# Fitting a nanobody to the sheet of an SRPBCC protein

An exposed β-sheet mixes greasy and polar side chains, so a binder must cover the former without stranding the hydrogen-bonding groups of the latter. Here the sheet belongs to an SRPBCC family protein from Levilactobacillus brevis, and the binder is a nanobody. All structures and outcomes are computed, not measured.

Target: MTDQKLFINTVLIPADATRVHATLTNPQNLLKWVPEITAVDPETNVFVITRTRAAINQHEVLTVTSNATTVTYTSREGRLPYQLVFTIVGQASQTLLQETLFVPRNTGLPLTLLSPIAKHALKQNLEMLAILLRRPAMPD

Starting nanobody: EVQLVESGGGLVQPGRSLTLSCAASGFTRKDYIMGWYRQAPGKQRELVAAISTFVTLYADSVKGRFTISRDNAKNSIYLQMNSLRPEDTALYYCAANDAYKWGWYWGQGTQVTVSS

Structure prediction before any mutation:
Amino acid sequence: MTDQKLFINTVLIPADATRVHATLTNPQNLLKWVPEITAVDPETNVFVITRTRAAINQHEVLTVTSNATTVTYTSREGRLPYQLVFTIVGQASQTLLQETLFVPRNTGLPLTLLSPIAKHALKQNLEMLAILLRRPAMPD
Amino acid sequence: EVQLVESGGGLVQPGRSLTLSCAASGFTRKDYIMGWYRQAPGKQRELVAAISTFVTLYADSVKGRFTISRDNAKNSIYLQMNSLRPEDTALYYCAANDAYKWGWYWGQGTQVTVSS
């Protein structure tokens, strides 16, 4: 499958990089910072994500992979399959988080029209994540 | 092929300034994260400053003294280091992250020595 980069978003988060990484590697936390997600149901090796009816991907299956500096969400079985890559650069007090969205070529969707809307919506979600992590860490 | 070449290091007295430069080649766009890391002898490599299209980030130890900037026309980033202290002594590396290729690229390093 040939993927293309649709856009990049960036945010500064007032938390250390380890906490940002840990928050992102647990998709249950999506319920805390992504308002359109209404359910995250863990299954053996994946997460079933339910979003509000207005979303492009009302239902999708998410796999999470990571290394020391990245967390990657790979989504399948929705109307728009995607790969969302978080690149984490940080120190003890602040983290630069870059979010890059990749989608397949030839999706059958009007990506020229959808891209600016999705970029804005995902940027707002990153701002919610920054607000979430401004507070002291909560136990799992 | 991505290449990063640092320059501008040297020996300086405390309180003086230096400007480091990093020339990048082989990148297709300017929307990569680029930055400076440093490593003192016997210590772990640490972030000094990073720059993306929209955002800059500084280590707490250099905030207010160091400034990162980017010149897209020359595919270069710079680190202006003011009010240098002996603890800034380190090998300074230019770094870039290419989200599309999922990798970090590193320069050879340039030595900065701050000694009274």
């Amino acid at each position: 499958m040939t993927d293309q980069k649709l856009f990049i978003n960036t945010v500064l988060i007032p938390a250390d990089a380890t906490r940002v990484h840990a928050t992102l590697t647990n998709p249950q936390n999506l319920l805390k910072w992504v308002p359109e997600i209404t359910a995250v149901d863990p299954e053996t090796n994946v997460f079933v994500i339910t979003r509000t009816r207005a979303a492009i991907n009302q239902h999708e299956v998410l796999t999470v992979t990571s290394n020391a500096t990245t967390v990657t969400y790979t989504s399948r079985e929705g109307r728009l399959p995607y790969q969302l890559v978080f690149t984490i650069v940080g120190q003890a007090s602040q983290t630069l988080l870059q979010e890059t969205l990749f989608v397949p070529r030839n999706t059958g969707l009007p990506l020229t029209l959808l891209s600016p809307i999705a970029k804005h919506a995902l940027k707002q979600n990153l701002e919610m994540l920054a607000i979430l992590l401004r507070r002291p860490a909560m136990p799992d | 092929e991505v290449q990063l070449v640092e320059s501008g290091g040297g020996l300086v007295q405390p309180g003086r300034s230096l400007t480091l430069s990093c020339a990048a080649s082989g990148f297709t766009r300017k929307d990569y994260i680029m930055g400076w890391y440093r490593q003192a002898p016997g210590k772990q490599r640490e972030l000094v400053a990073a720059i993306s299209t929209f955002v800059t980030l500084y280590a707490d130890s250099v905030k207010g003294r160091f400034t990162i900037s980017r010149d897209n026309a020359k595919n270069s980033i710079y680190l202006q280091m003011n009010s240098l202290r002996p603890e800034d002594t380190a090998l300074y590396y230019c770094a870039a992250n290419d989200a599309y290729k999922w990798g970090w690229y590193w320069g050879q390093g340039t030595q900065v020595t701050v000694s009274s």

Numbering is sequential along each chain and follows no antibody scheme. Each candidate mutates the current lead, initially the starting nanobody, and is compared with it.

## CDR2 and the target's leucines

The first candidate changes binder Val55 to Pro. The valine rests against target Thr10, Leu12 and Leu96. The mutation is predicted to be damaging, and no reliable binding pose emerges. Proline may distort the backbone that presents this position.

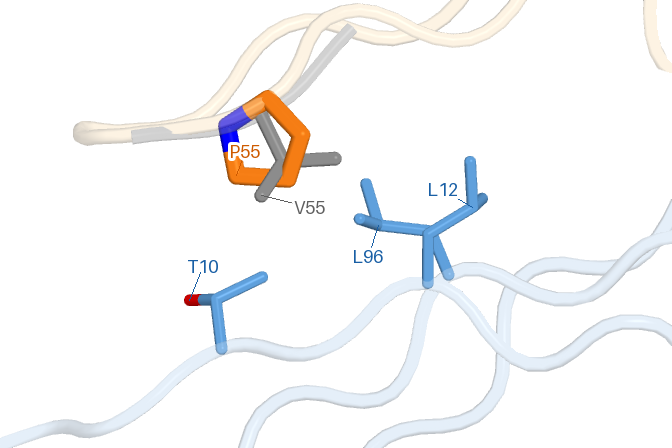
Val55 to Pro near target Thr10, Leu12 and Leu96, with the old side chain gray, the new one orange and target residues blue. Dashes in these pictures mark polar contacts in a single prediction; the discussion ignores those that don't recur across predictions.

Val55 to Glu places an acid at the same three target residues. It too is predicted to be damaging, and the complex cannot be modelled with confidence. Burying a charge against leucines is probably costly, and Val55 stays.

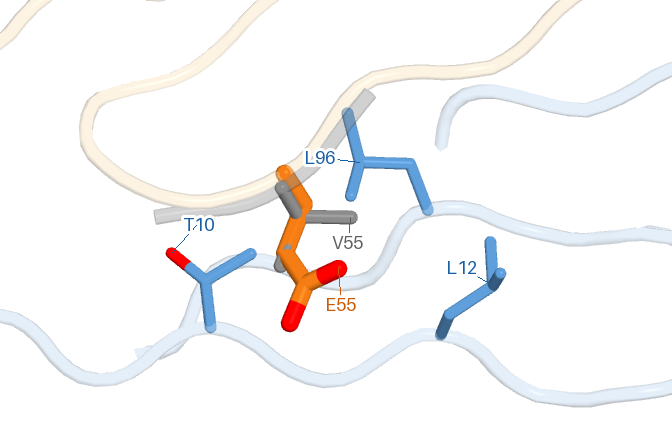
Val55 to Glu near target Thr10, Leu12 and Leu96.

## CDR3 and CDR1 across the sheet

Binder Trp104 to Phe replaces a residue that hydrogen-bonds to target Thr69 and leans on Val89. The change is predicted to be damaging, leaving the pose uncertain. Phenylalanine lacks both the indole NH and some ring surface, and either could matter.

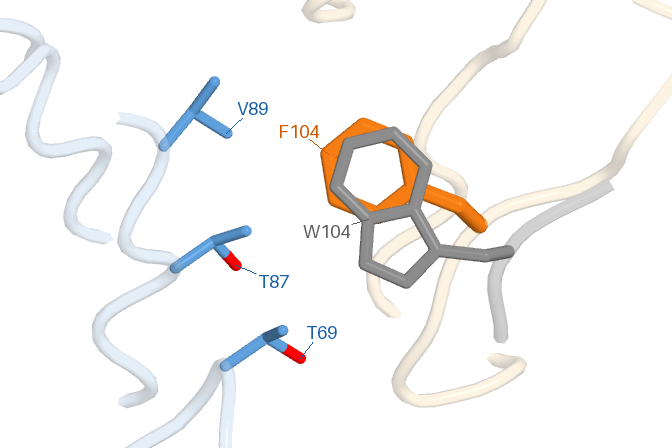
Trp104 to Phe near target Thr69, Thr87 and Val89.

In CDR1, Ile33 to Asn alters a side chain lying against target Thr87, Val89, Leu96 and Gln98. A damaging effect is predicted, with no dependable pose. A polar amide likely suits this partly greasy patch poorly.

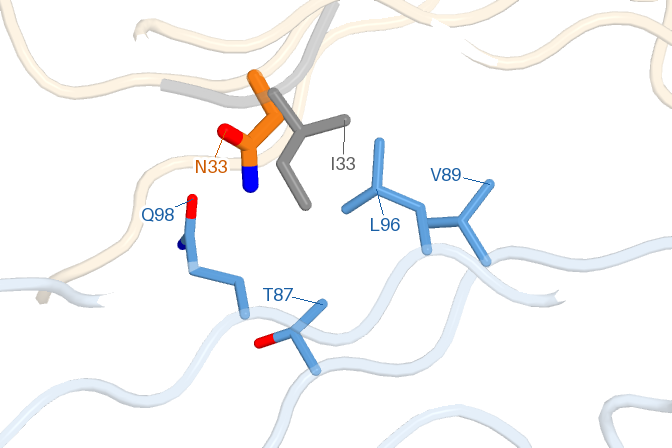
Ile33 to Asn, overlaid on the earlier design's pose, near target Thr87, Val89, Leu96 and Gln98.

Binder Trp102 to Arg removes a ring that contacts target Gln83 and Val85. This is predicted to be strongly advantageous, and the candidate becomes the current lead. Arginine keeps the Val85 contact, hydrogen-bonds to Gln83 and makes a backbone hydrogen bond with target Asn67. Elsewhere, binder Asn97 gains a hydrogen bond to target Thr87, and binder Ala99 meets target Phe102. A long, flexible donor seems to suit this polar area.

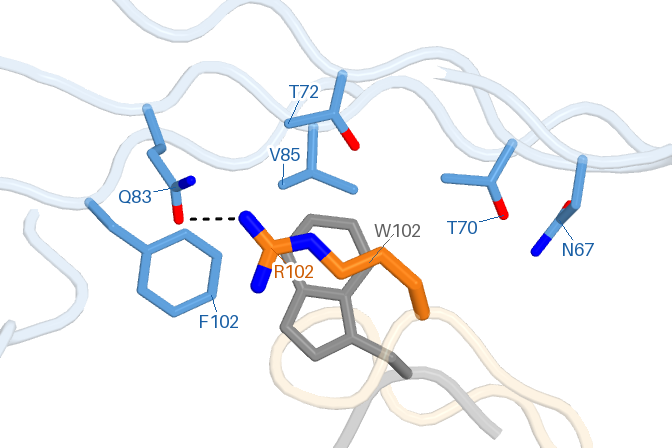
Trp102 to Arg near target Asn67, Thr70, Thr72, Gln83 and Val85.

## Around target Leu96

Binder Ala50 to Asp changes a residue that only grazes target Val89 and Leu96. The mutation is predicted to be severely damaging, and no trustworthy pose results. The carboxylate would probably shed water beside nonpolar groups that offer nothing in return.

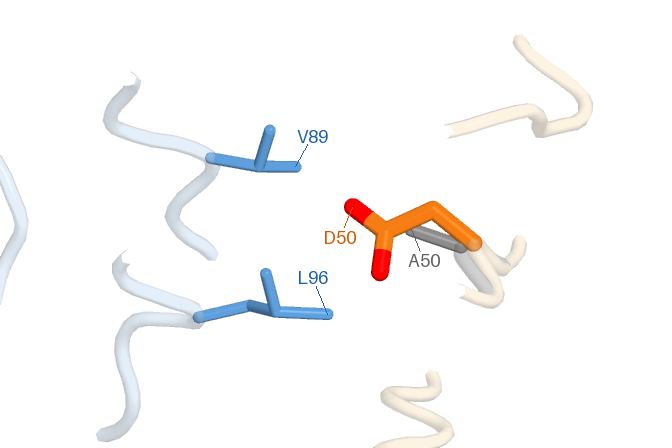
Ala50 to Asp, overlaid on the earlier design's pose, near target Val89 and Leu96.

Binder Ser52 to Tyr enlarges a side chain in marginal contact with target Thr10, Leu96 and Gln98. It is predicted to be damaging. The ring reaches target Ile8 and Thr10, but binder Asp31 and Ala99 lose their packing against target Lys5 and Phe102, respectively, and binder Asn97 loses its bond to target Thr87. The added bulk may shift the nanobody.

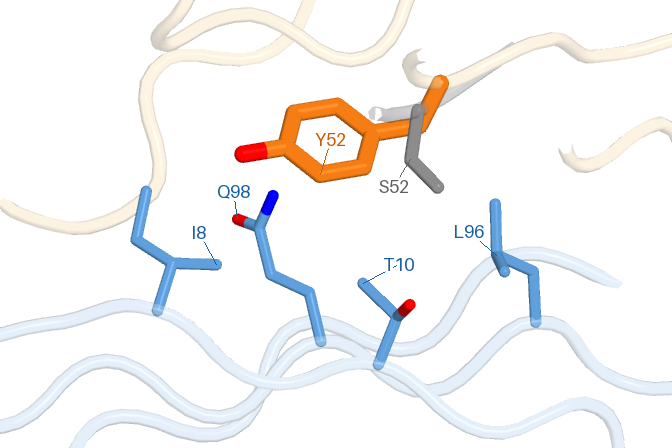
Ser52 to Tyr near target Ile8, Thr10, Leu96 and Gln98.

Ser52 to Leu puts a branched hydrocarbon at that same lightly touching position. Here the predicted damage is severe, and the pose is unresolved. Both replacements suggest limited room, though the contacts do not explain why leucine fares worse than tyrosine.

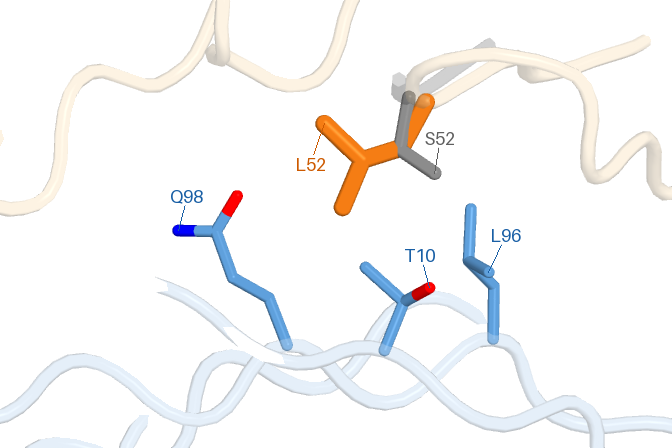
Ser52 to Leu near target Thr10, Leu96 and Gln98.

Binder Ile33 to Asn returns, now alongside Arg102, where the isoleucine touches target Thr87, Val89 and Gln98. The candidate is predicted to be severely damaging and again has no reliable pose. The need for a nonpolar group here appears to persist.

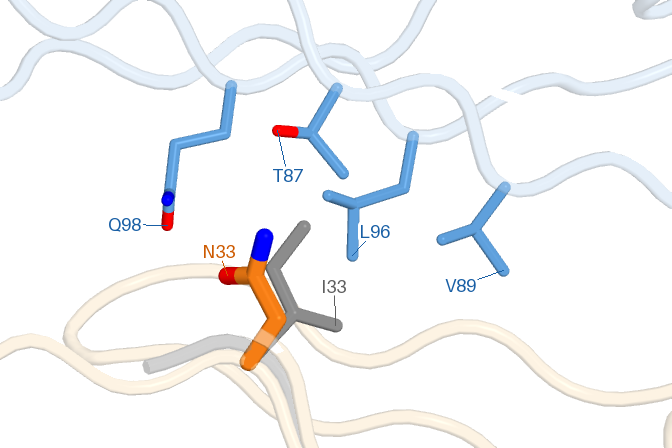
Ile33 to Asn, overlaid on the current lead's pose, near target Thr87, Val89, Leu96 and Gln98.

## From target Gln83 to Gln91

In CDR3, Asn97 to Thr replaces an amide that lies against target Thr87 and hydrogen-bonds to it. The mutation is predicted to be tolerated, with no net gain, and is not kept. Threonine only brushes Thr87. Binder Leu47, Tyr58 and Asp60 gain contacts with target Gln91, while binder Asp31 and Leu57 lose some packing and binder Trp104 loses its bond to target Thr69. These shifts plausibly cancel.

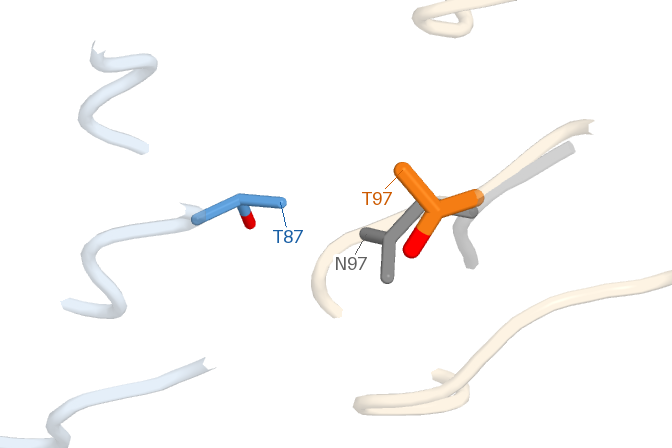
Asn97 to Thr near target Thr87.

Binder Tyr58 to Phe removes the hydroxyl from a residue that scarcely reaches target Gln91. The predicted effect is neutral, so tyrosine stays. Phenylalanine makes a backbone hydrogen bond with Gln91, and the hydroxyl seems dispensable.

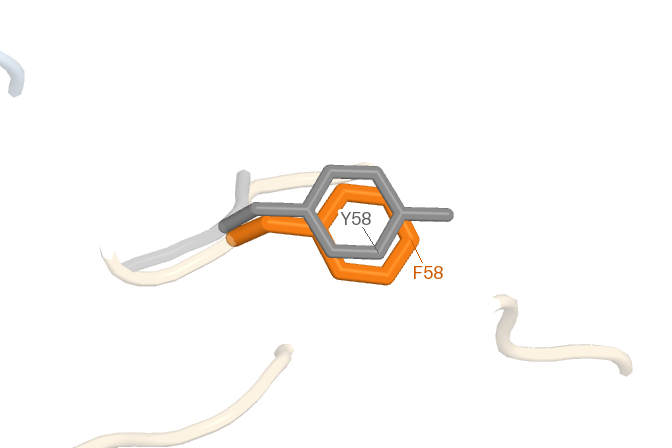
Tyr58 to Phe, with no target residue close enough to be drawn.

Binder Arg102 to Thr shortens the residue that engages target Asn67, Gln83 and Val85. This is predicted to be damaging. Of those contacts only the backbone bond with Asn67 survives, and binder Asn97 loses its bond to target Thr87. Polarity without reach is apparently insufficient.

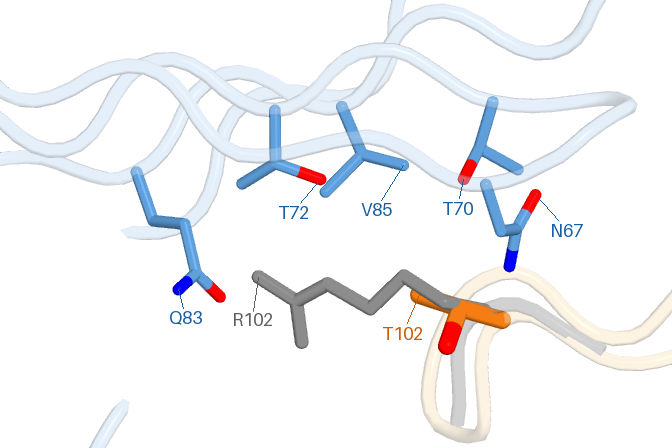
Arg102 to Thr near target Asn67, Thr70, Thr72, Gln83 and Val85.

## From target Gln98 to Phe102

Binder Ile33 to Val trims one carbon from the side chain touching target Thr87, Val89 and Gln98. Predicted to be advantageous, it joins Arg102 in the current lead. Valine still meets Thr87 and Gln98, while binder Ser52 now sits against target Thr10 and hydrogen-bonds to both Thr10 and Gln98. A smaller, still nonpolar residue may let CDR2 settle closer.

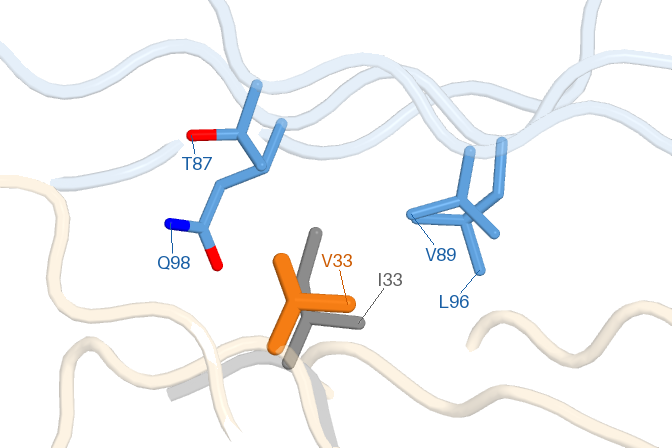
Ile33 to Val near target Thr87, Val89, Leu96 and Gln98.

In CDR3, Ala99 to Lys replaces a methyl group nestled against target Thr100 and Phe102. The change is predicted to be highly damaging, and no convincing pose is found. Lysine's length, its charge or both may be hard to accommodate.

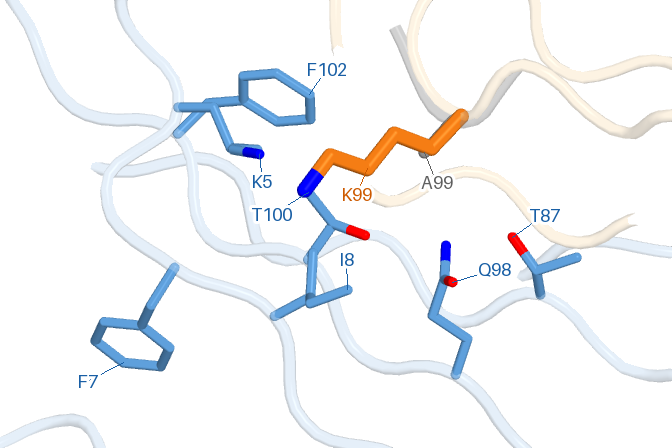
Ala99 to Lys, overlaid on the earlier design's pose, near target Lys5, Gln98, Thr100 and Phe102.

Binder Tyr32 to Gly strips the ring from a residue in faint contact with target Gln98. It is predicted to be tolerated, about level with the current lead, and is not carried forward. Glycine skims target Ile8 and Gln98. Gains, including hydrogen bonds from binder Val33 and Asp60 to target Gln98 and Ser93, respectively, may offset losses such as binder Ser52's hold on target Thr10.

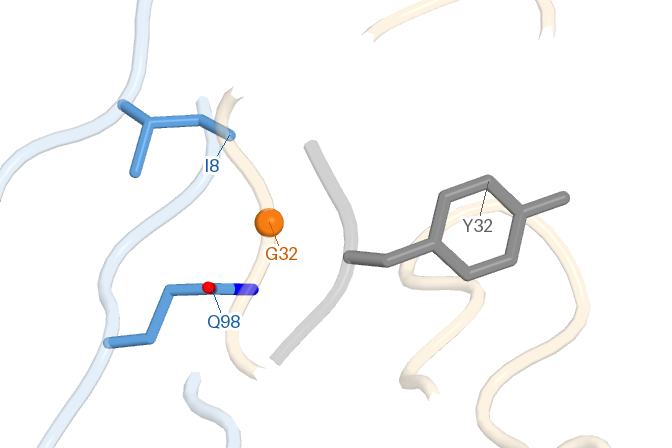
Tyr32 to Gly near target Ile8 and Gln98.

## CDR2 and the target's first strand

Binder Val55 to Tyr introduces a ring where valine meets target Thr10, Leu12 and Leu96. A severely damaging effect is predicted. Tyrosine keeps those neighbours and adds target Val11, and binder Leu47 and Trp104 gain packing. However, binder Ser52 loses its contacts with target Thr10, as binder Val33 does with target Thr87. The ring may prop the centre of the interface apart.

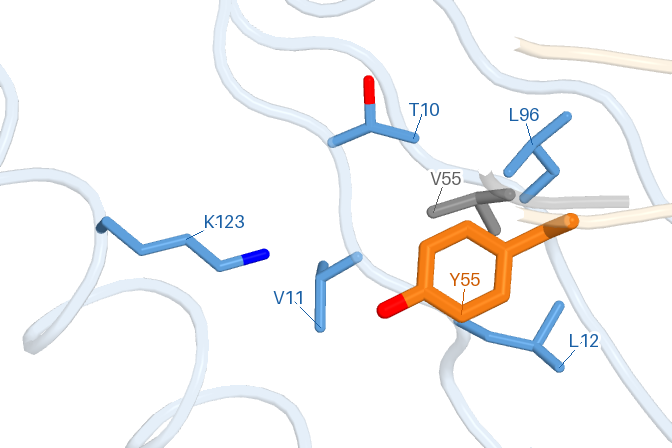
Val55 to Tyr near target Thr10, Val11, Leu12 and Leu96.

Binder Thr53 to Glu lengthens and charges a residue resting on target Ile8. The mutation is predicted to be advantageous and is kept. Glutamate lies along target Ile8 and Asn9, hydrogen-bonds to the backbone and side chain of target Thr10, and forms a salt bridge with Lys119 on a target helix. These partners probably repay the cost of bringing a charge into the interface.

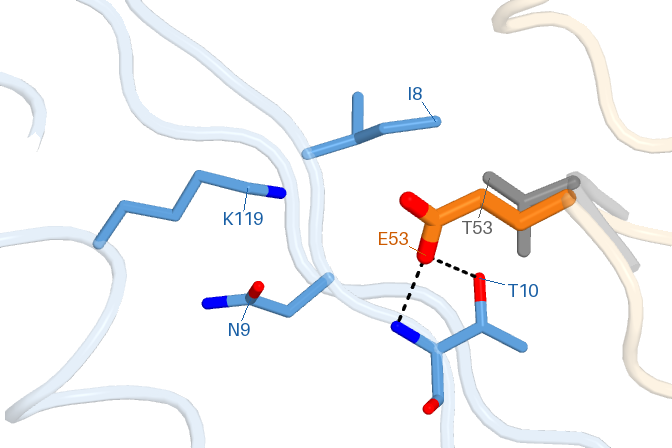
Thr53 to Glu near target Ile8, Asn9, Thr10 and Lys119.

## The whole interface

The best design combines Ile33 to Val, Thr53 to Glu and Trp102 to Arg. It ranks far above the start, and its interface is modelled with confidence.

Final nanobody: EVQLVESGGGLVQPGRSLTLSCAASGFTRKDYVMGWYRQAPGKQRELVAAISEFVTLYADSVKGRFTISRDNAKNSIYLQMNSLRPEDTALYYCAANDAYKRGWYWGQGTQVTVSS

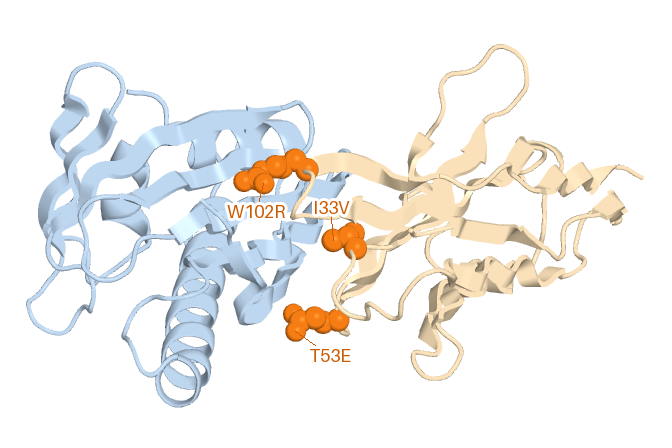
The final complex, with the target pale blue, the binder pale orange and side chains that differ from the start as orange spheres.

The predictions favor compact side chains over the middle of the sheet. Binder Val33 and Val55 supply nonpolar packing around target Leu96, while binder Ala50, Ser52 and Ala99 do best left small, with the serine bonding to target Thr10 and Gln98. Binder Trp104 is preferred to phenylalanine beside target Thr69 and Val89. Binder Asp31, Leu57 and Tyr100 also make contacts, though no candidate tests them.

Toward the edges, the predictions favor long, charged side chains that reach specific partners: binder Arg102 to target Thr72 and Gln83, and binder Glu53 to target Thr10 and Lys119. On the binder, they argue against acids at 50 and 55, lysine at 99, asparagine at 33, proline at 55 and bulk at 52 or 55, even where a larger residue adds contacts of its own.